# Mutating a nanobody against a bacterial DUF4325 protein

The target is a bacterial DUF4325 domain-containing protein, or possibly one domain of it.

Target sequence: MIIQLNKFGTTLTSRQDGKEACNAYSSTLGSVADNEEIKIDFDGVVTFTPSWADEFITPILKIYGNRVKLMSTNNPSVNATLKLLAKIG

Starting nanobody, numbered sequentially along the chain: QVQLQESGGGSVQAGGSLTLSCAASGYTFSDNIYGWFRQAPGKENEGVAAILVGQGWTTYADSVKGRFTISRDNAKDTVYLRMNSLKPEDTAIYYCASLGDDYFDDDDDDYWGQGTQVTVSS

This is the structural model for those sequences.
């Protein structure tokens, strides 16, 4: 399964929007097979903040663990946000 | 070459408050990530809070959410950790760190202060 974050927009900043995106995607996540990887695709995302990410990425990581793969990007806000969450989370 | 100096540690009763300061010198304060980490006796180092100082974006460990606030003063090149409602389990050496901002690059350079002791008695 690939989750393309740009389908939620290019500016992913508010905690409420991240929570709504996670809720909207929950039924799709429920259909993932037991051994299926979940890939997070940051392509097309311009701004990505810890508030949005904490409401979307963090719950998915808690449920699916090492089945979640964060796809590489050069985007500075994605790198900074993921670094903040990884060091503190 | 970032140099970090922590201050503000000390002893306090449970329920009390302390504010830690981390003065950064060198040429890296601007658009960098600063974090507070702590190590209690016999425990592994754990991340407490972090801030991206340019944008002011923050994140907190679950154990300190609602009690601790990380902030910055860009005019003083200083990061703060305000600790309220302190508990005995918050007792640790607290370290300030300057963190690299490249998540996908394993060669990030992290720089650490010498630490400041916080002791919370019941």
């Amino acid at each position: 399964m690939i989750i393309q974050l740009n389908k939620f927009g290019t500016t992913l900043t508010s905690r409420q929007d991240g929570k709504e995106a996670c809720n909207a995607y929950s039924s799709t996540l429920g259909s993932v097979a037991d051994n299926e990887e979940i890939k997070i695709d940051f392509d097309g995302v311009v701004t990505f903040t810890p508030s949005w990410a904490d409401e979307f990425i963090t719950p998915i990581l808690k449920i699916y663990g090492n089945r979640v793969k964060l796809m590489s990007t050069n985007n500075p806000s994605v790198n900074a946000t993921l670094k903040l969450l990884a060091k503190i989370g | 070459q970032v140099q970090l100096q922590e201050s503000g540690g000390g002893s306090v009763q449970a329920g009390g408050s302390l504010t830690l300061s981390c003065a950064a010198s060198g040429y890296t304060f601007s658009d960098n990530i600063y974090g507070w980490f702590r190590q209690a006796p016999g425990k592994e180092n754990e991340g407490v809070a972090a801030i991206l100082v340019g944008q002011g974006w923050t994140t907190y460990a679950d154990s300190v959410k609602g009690r601790f606030t990380i902030s910055r003063d860009n005019a003083k090149d200083t990061v703060y950790l305000r600790m309220n409602s302190l508990k005995p389990e918050d007792t640790a050496i607290y370290y300030c760190a300057s963190l690299g901002d490249d998540y996908f690059d394993d060669d990030d350079d992290d720089y650490w202060g010498q630490g400041t002791q916080v002791t919370v008695s019941s």

All structures here, and the effect of every mutation, are a model's predictions rather than measurements.

## I51M

Binder Ile51, in CDR2, only grazes target Leu84. With methionine there, the variant scores level with the starting design, which remains the incumbent. Met51 makes the same marginal contact, so this side chain probably contributes little.

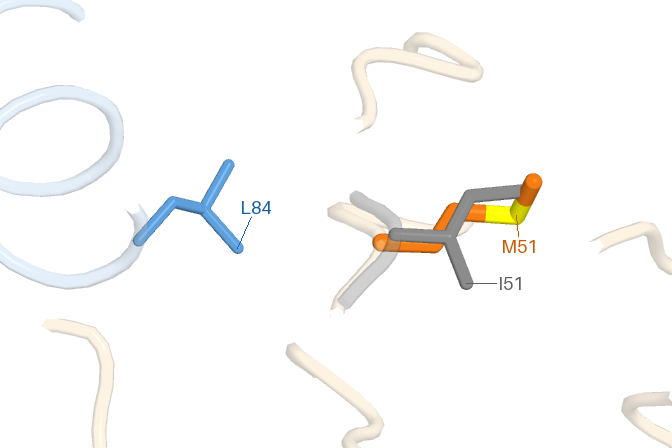
I51M beside target Leu84, with the old side chain gray, the new one orange and the target blue. Here and below, any dashes link polar atoms that lie close in one sampled model; the text counts only contacts that most of the models share.

## I33V

In CDR1, Ile33 rests against target Ala80, Lys83 and Leu84. The valine variant ranks lower. Val33 reaches only Leu84, and the hydrogen bond from binder Gly100 to target Lys83 disappears. Being one carbon shorter, valine apparently cannot span this patch.

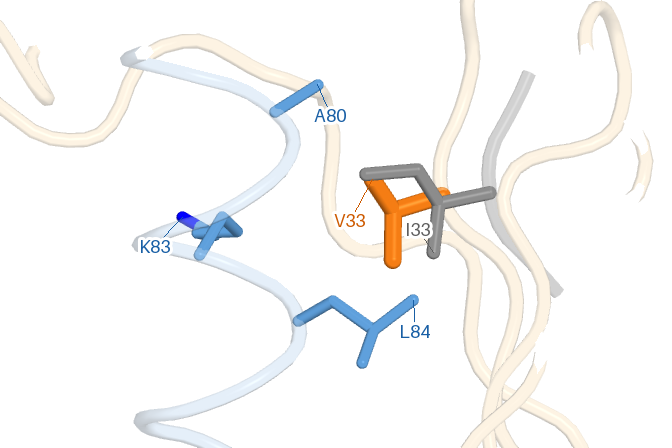
I33V with target Ala80, Lys83 and Leu84.

## I33Y

Tyrosine now replaces the same isoleucine on target Ala80, Lys83 and Leu84. By the model, this variant is less likely to bind. Tyr33 keeps only Leu84. Binder Asp102 gains a salt bridge to target Lys83, but the binder loses contacts with target Ile88, Ser77 and Asp54. The spot seems to need a close fit that neither a smaller side chain nor a bulky ring supplies.

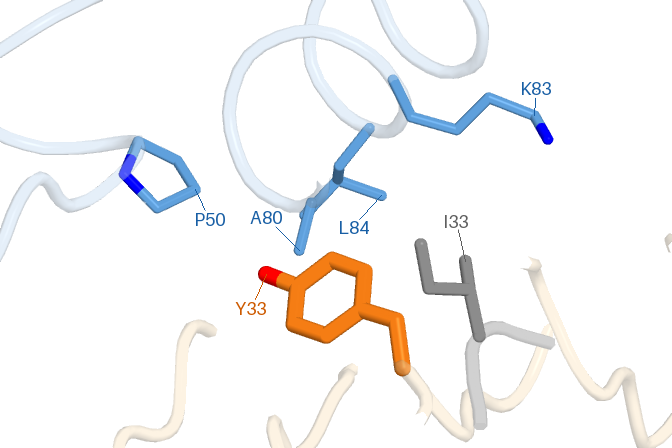
I33Y with target Pro50, Ala80, Lys83 and Leu84.

## A50S and D108S

Ala50 in CDR2 touches target Ile88, while Asp108 in CDR3 forms a salt bridge with target Lys83. The double mutant scores below the incumbent. Ser50 still meets Ile88, but Ser108 merely brushes Lys83. Either the lost charge pair or a hydroxyl beside a hydrophobic residue could be responsible.

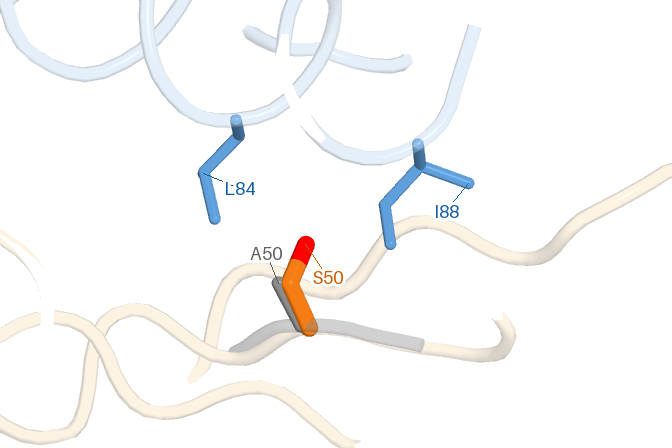
A50S with target Leu84 and Ile88.

## D102L

Asp102 in CDR3 has only faint contact with target Asn79 and Lys83. Leucine here ranks far lower, and the model finds no reliable binding pose. Such sparse contacts do not explain the drop, though the aspartate may support the loop's shape or complement the nearby lysine.

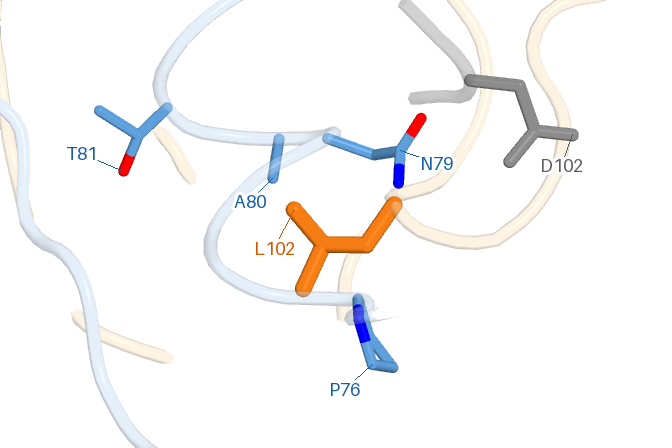
D102L laid onto the earlier design's pose, with target Pro76, Asn79, Ala80 and Thr81.

## A50S and Y103W

The serine substitution beside target Ile88 returns, paired with tryptophan at CDR3 position 103. Tyr103 lies against target Leu70, Asn79, Leu82, Lys83 and Ala86, with a backbone hydrogen bond to Asn79. This variant scores far below the incumbent, and its placement is uncertain. Tryptophan may be too large for the site, but its effect cannot be separated from the serine's.

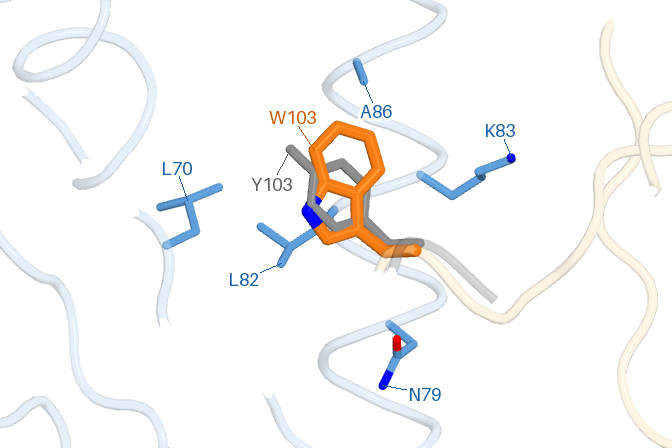
Y103W with target Leu70, Asn79, Leu82, Lys83 and Ala86.

## L52I and W57D

Both mutations fall in CDR2, where Leu52 contacts target Ala80 and Trp57 covers target Thr49, Pro50 and Ser77. The pair ranks lower. Ile52 keeps Ala80, but Asp57 finds no lasting partner. The pose shifts, bringing binder Ala50 onto target Leu84 and taking binder Tyr103 off target Ala86. Losing the broad tryptophan ring is the likelier cause, although it is not tested alone.

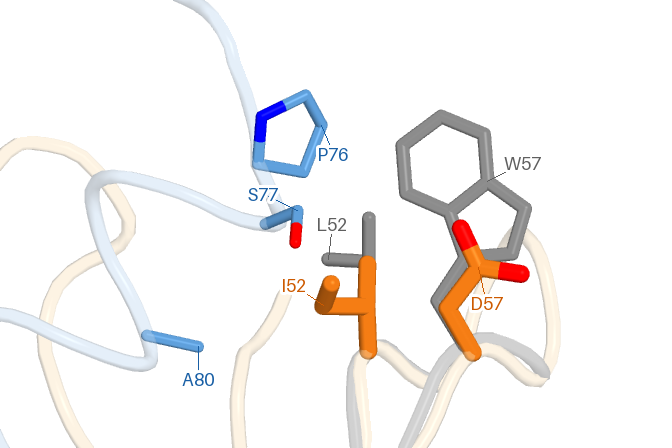
W57D and L52I near target Pro76, Ser77 and Ala80, with the old binder laid onto the new pose.

## L52R

Here arginine replaces the binder leucine that sits on target Ala80. The ranking is essentially unchanged, and the incumbent stays. Arg52 still contacts Ala80, perhaps through its hydrocarbon stem. Framework Lys65 loses its salt bridge to target Asp54, suggesting that this pair is not essential.

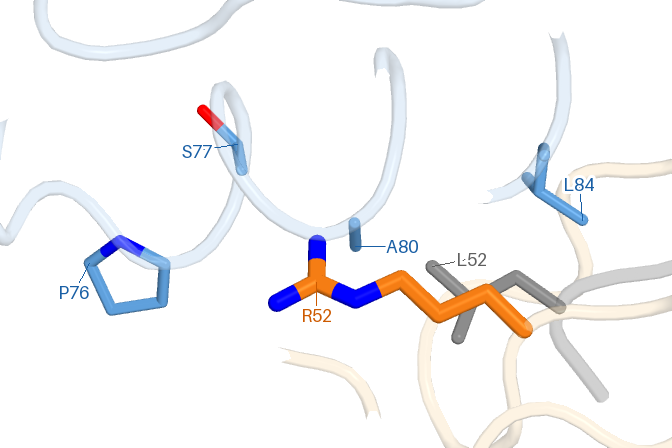
L52R with target Pro76, Ser77, Ala80 and Leu84.

## T59I and Y103L

Thr59 in CDR2 leans on target Leu84 and Ile88, and binder Tyr103 occupies the site around target Leu70 and Leu82. With both mutated, the model rates binding as less likely and settles on no clear pose. Leucine may be a poor substitute for a flat ring, though Ile59 could also be at fault.

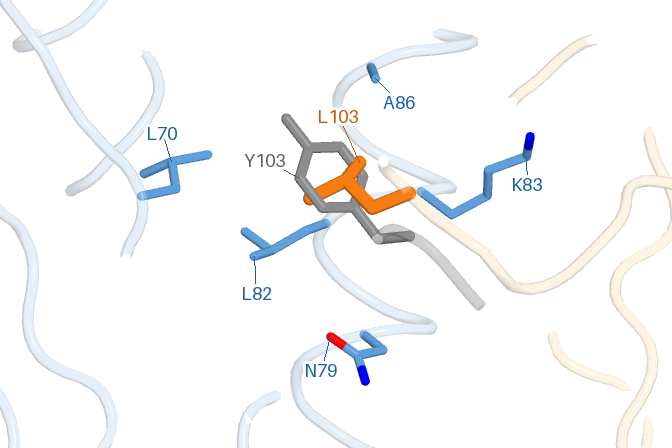
Y103L with target Leu70, Asn79, Leu82, Lys83 and Ala86.

## I33L and F104L

Binder Ile33 touches target Ala80, Lys83 and Leu84. Phe104, in CDR3, nestles among target Leu70, Met71, Ser72, Thr73 and Leu82 and makes a backbone hydrogen bond to Asn79. The double leucine variant ranks far lower, with no dependable pose. Both sites stay hydrophobic, so shape probably matters at one or both.

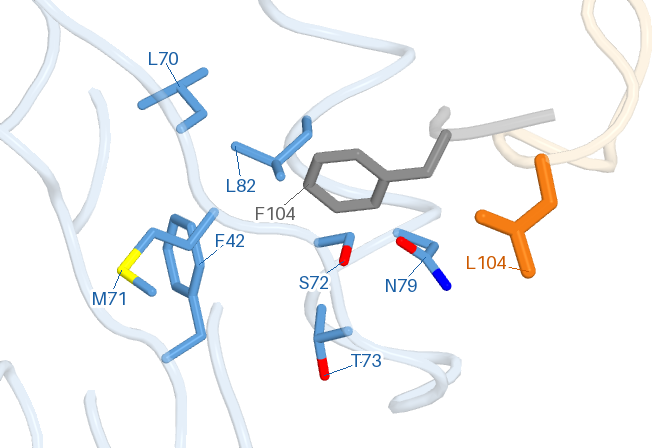
F104L with target Phe42, Leu70, Met71, Ser72, Thr73, Asn79 and Leu82.

## D101R

Asp101 in CDR3 just skims target Asn79 and Ala80, and arginine reverses its charge. This variant scores far above the incumbent and takes its place, so D101R carries forward. Arg101 lightly touches target Pro76, Asn79, Ala80 and Lys83, and neighboring binder Asp102 gains a backbone hydrogen bond to Lys83. These changes are modest for so large a gain. One possibility is that easing charge repulsion within the very acidic CDR3 helps it settle against the target helix.

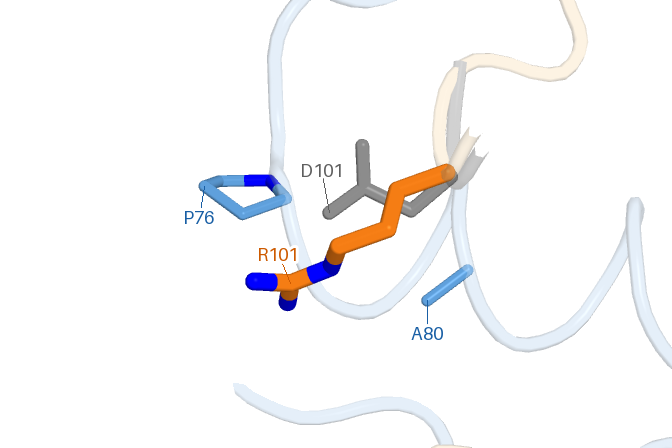
D101R with target Pro76 and Ala80.

## G100R

Gly100, also in CDR3, hydrogen-bonds through its backbone to target Lys83. Arginine at this position makes the variant far less likely to bind, by the model. That bond survives and binder Arg101 presses onto target Ala80, but binder Asp102 loses its bond to Lys83. The loop may need glycine's flexibility, or another positive charge may sit badly beside the lysine.

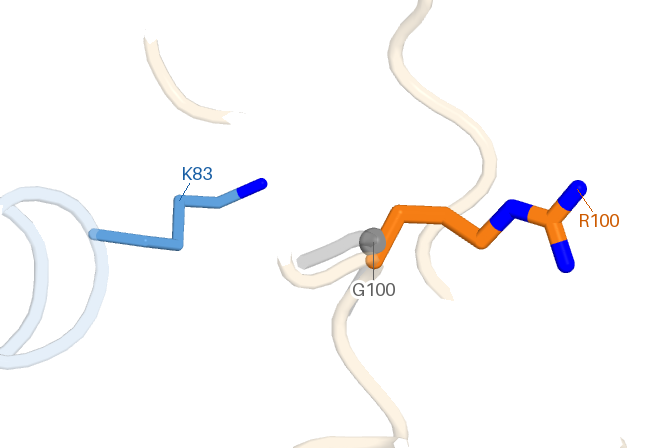
G100R with target Lys83.

## F104D and D108I

These mutations replace the binder's phenylalanine between target Leu70, Thr73 and Leu82, and an aspartate paired with target Lys83. The result falls far below the incumbent, and no convincing pose emerges. Putting a charge in a largely nonpolar site and removing a salt bridge are both plausible causes.

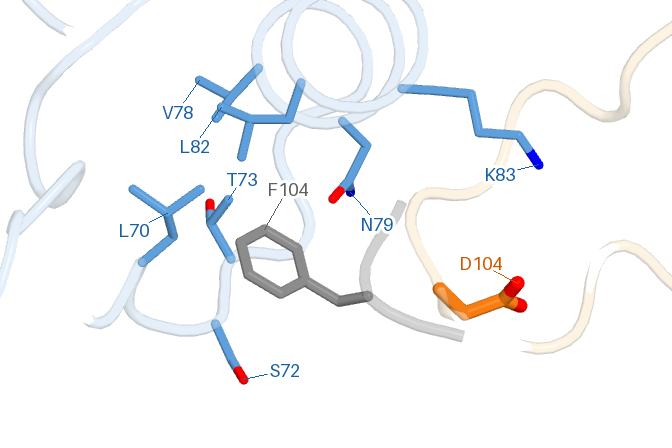
F104D with target Leu70, Ser72, Thr73, Val78, Asn79, Leu82 and Lys83.

## L52I and L99F

Binder Leu52 contacts target Ala80, and Leu99 in CDR3 lies along target Lys87. This variant ranks higher and becomes the incumbent, adding both mutations to D101R. Ile52 reaches Leu84 as well as Ala80, while Phe99 stays on Lys87. Binder Phe37, Ala50 and Thr59 pick up contacts with target Lys87, Leu84 and Leu85, respectively. Closer packing along the helix probably explains the gain, but neither mutation can be credited alone.

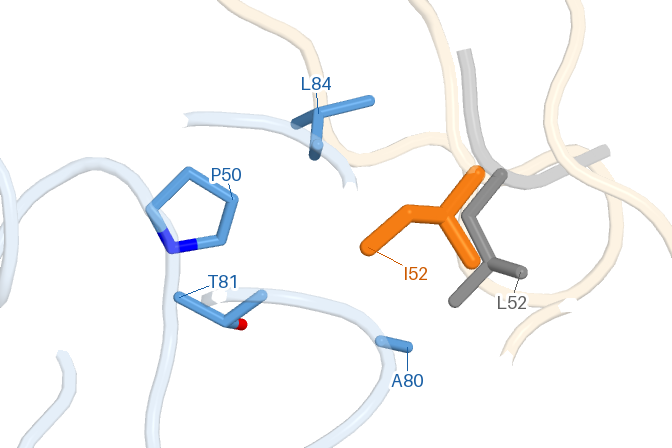
L52I with target Pro50, Ala80, Thr81 and Leu84.

## F104M

Methionine alone now replaces binder Phe104, which contacts target Leu70 through Thr73, Asn79 and Leu82. The variant scores far lower. Met104 touches only Ser72, and the hydrogen bond to Asn79 is gone. Binder Phe37 also leaves target Lys87, and binder Asp106 loses a salt bridge to target Lys83. A rigid aromatic ring appears to anchor the loop, consistent with the earlier leucine and aspartate variants.

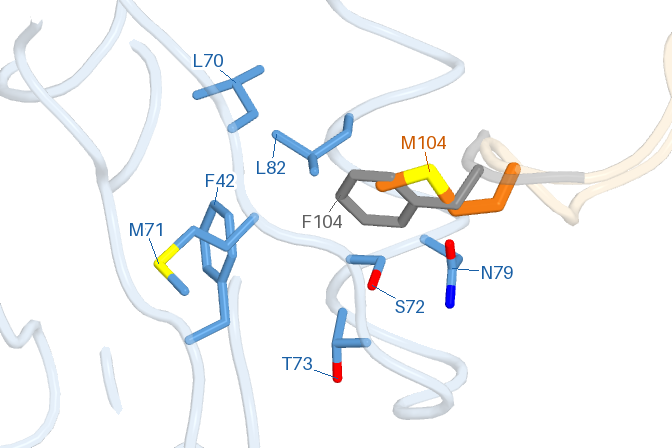
F104M with target Phe42, Leu70, Met71, Ser72, Thr73, Asn79 and Leu82.

## Y103F

This mutation removes the hydroxyl from binder Tyr103, which now rests on target Leu70, Asn79, Leu82 and Lys83. The variant roughly ties with the incumbent, so tyrosine is retained. Phe103 preserves all these contacts and the backbone hydrogen bond to Asn79, implying that the hydroxyl is dispensable.

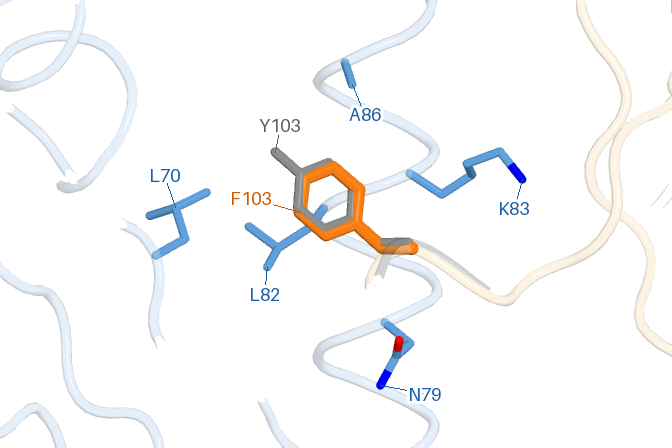
Y103F with target Leu70, Asn79, Leu82, Lys83 and Ala86.

## F99D

Binder Phe99 lies against target Lys87, a lysine with which aspartate could in principle pair. The variant ranks far lower, and the model cannot place it with confidence. Leucine and phenylalanine both suit this position, so covering the lysine's hydrocarbon stem seems to matter more than matching its charge.

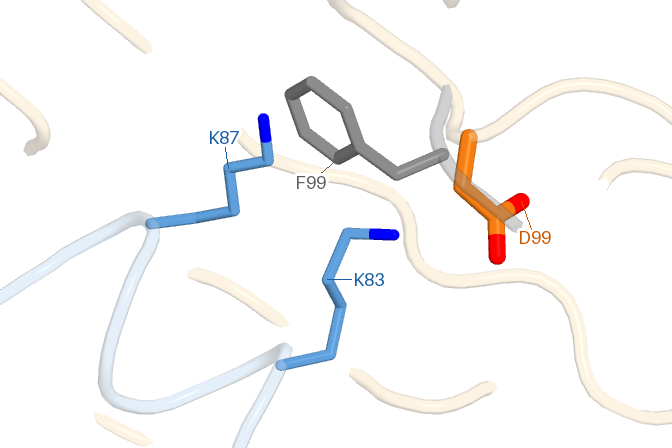
F99D laid onto the earlier design's pose, with target Lys83 and Lys87.

## The final design

The best design carries L52I, L99F and D101R. It ranks far above the start, and the model is confident in its interface.

Final sequence: QVQLQESGGGSVQAGGSLTLSCAASGYTFSDNIYGWFRQAPGKENEGVAAIIVGQGWTTYADSVKGRFTISRDNAKDTVYLRMNSLKPEDTAIYYCASFGRDYFDDDDDDYWGQGTQVTVSS

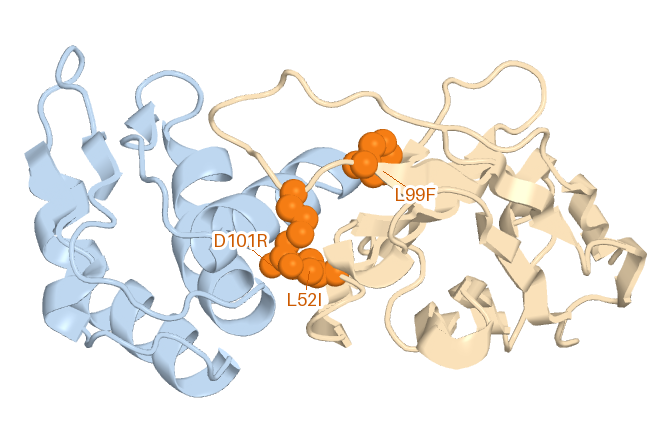
The final complex, with the target pale blue, the binder pale orange and side chains that differ from the start as orange spheres.

## What the predictions favor

The interface centers on the target helix running from Pro76 to Ile88. Beside it, the predictions favor two binder aromatics at target Leu70 and Leu82: phenylalanine at 104 and tyrosine or phenylalanine at 103, each with a backbone hydrogen bond to target Asn79.

Along the helix, binder Ile33, Phe37, Ala50, Ile52, Thr59 and Phe99 cover target Ala80, Lys83, Leu84, Leu85, Lys87 and Ile88, while binder Trp57 extends onto target Thr47, Thr49, Pro50 and Ser77. Position 33 prefers isoleucine and 99 a hydrophobic side chain, whereas 51 and 52 are more tolerant.

In CDR3, the model prefers arginine at 101, which in the final design packs against target Ala80 and shares a backbone hydrogen bond with it. Binder Gly100 and Asp102 hydrogen-bond to target Lys83, and binder Asp106 and Asp110 pair with target Lys83 and Lys87, respectively.

The predictions argue against resizing Ile33, removing the ring at 104, or placing aspartate at 99, arginine at 100 or leucine at 102. Replacing Trp57 or Asp108 also looks unfavorable, though that evidence comes only from double mutants.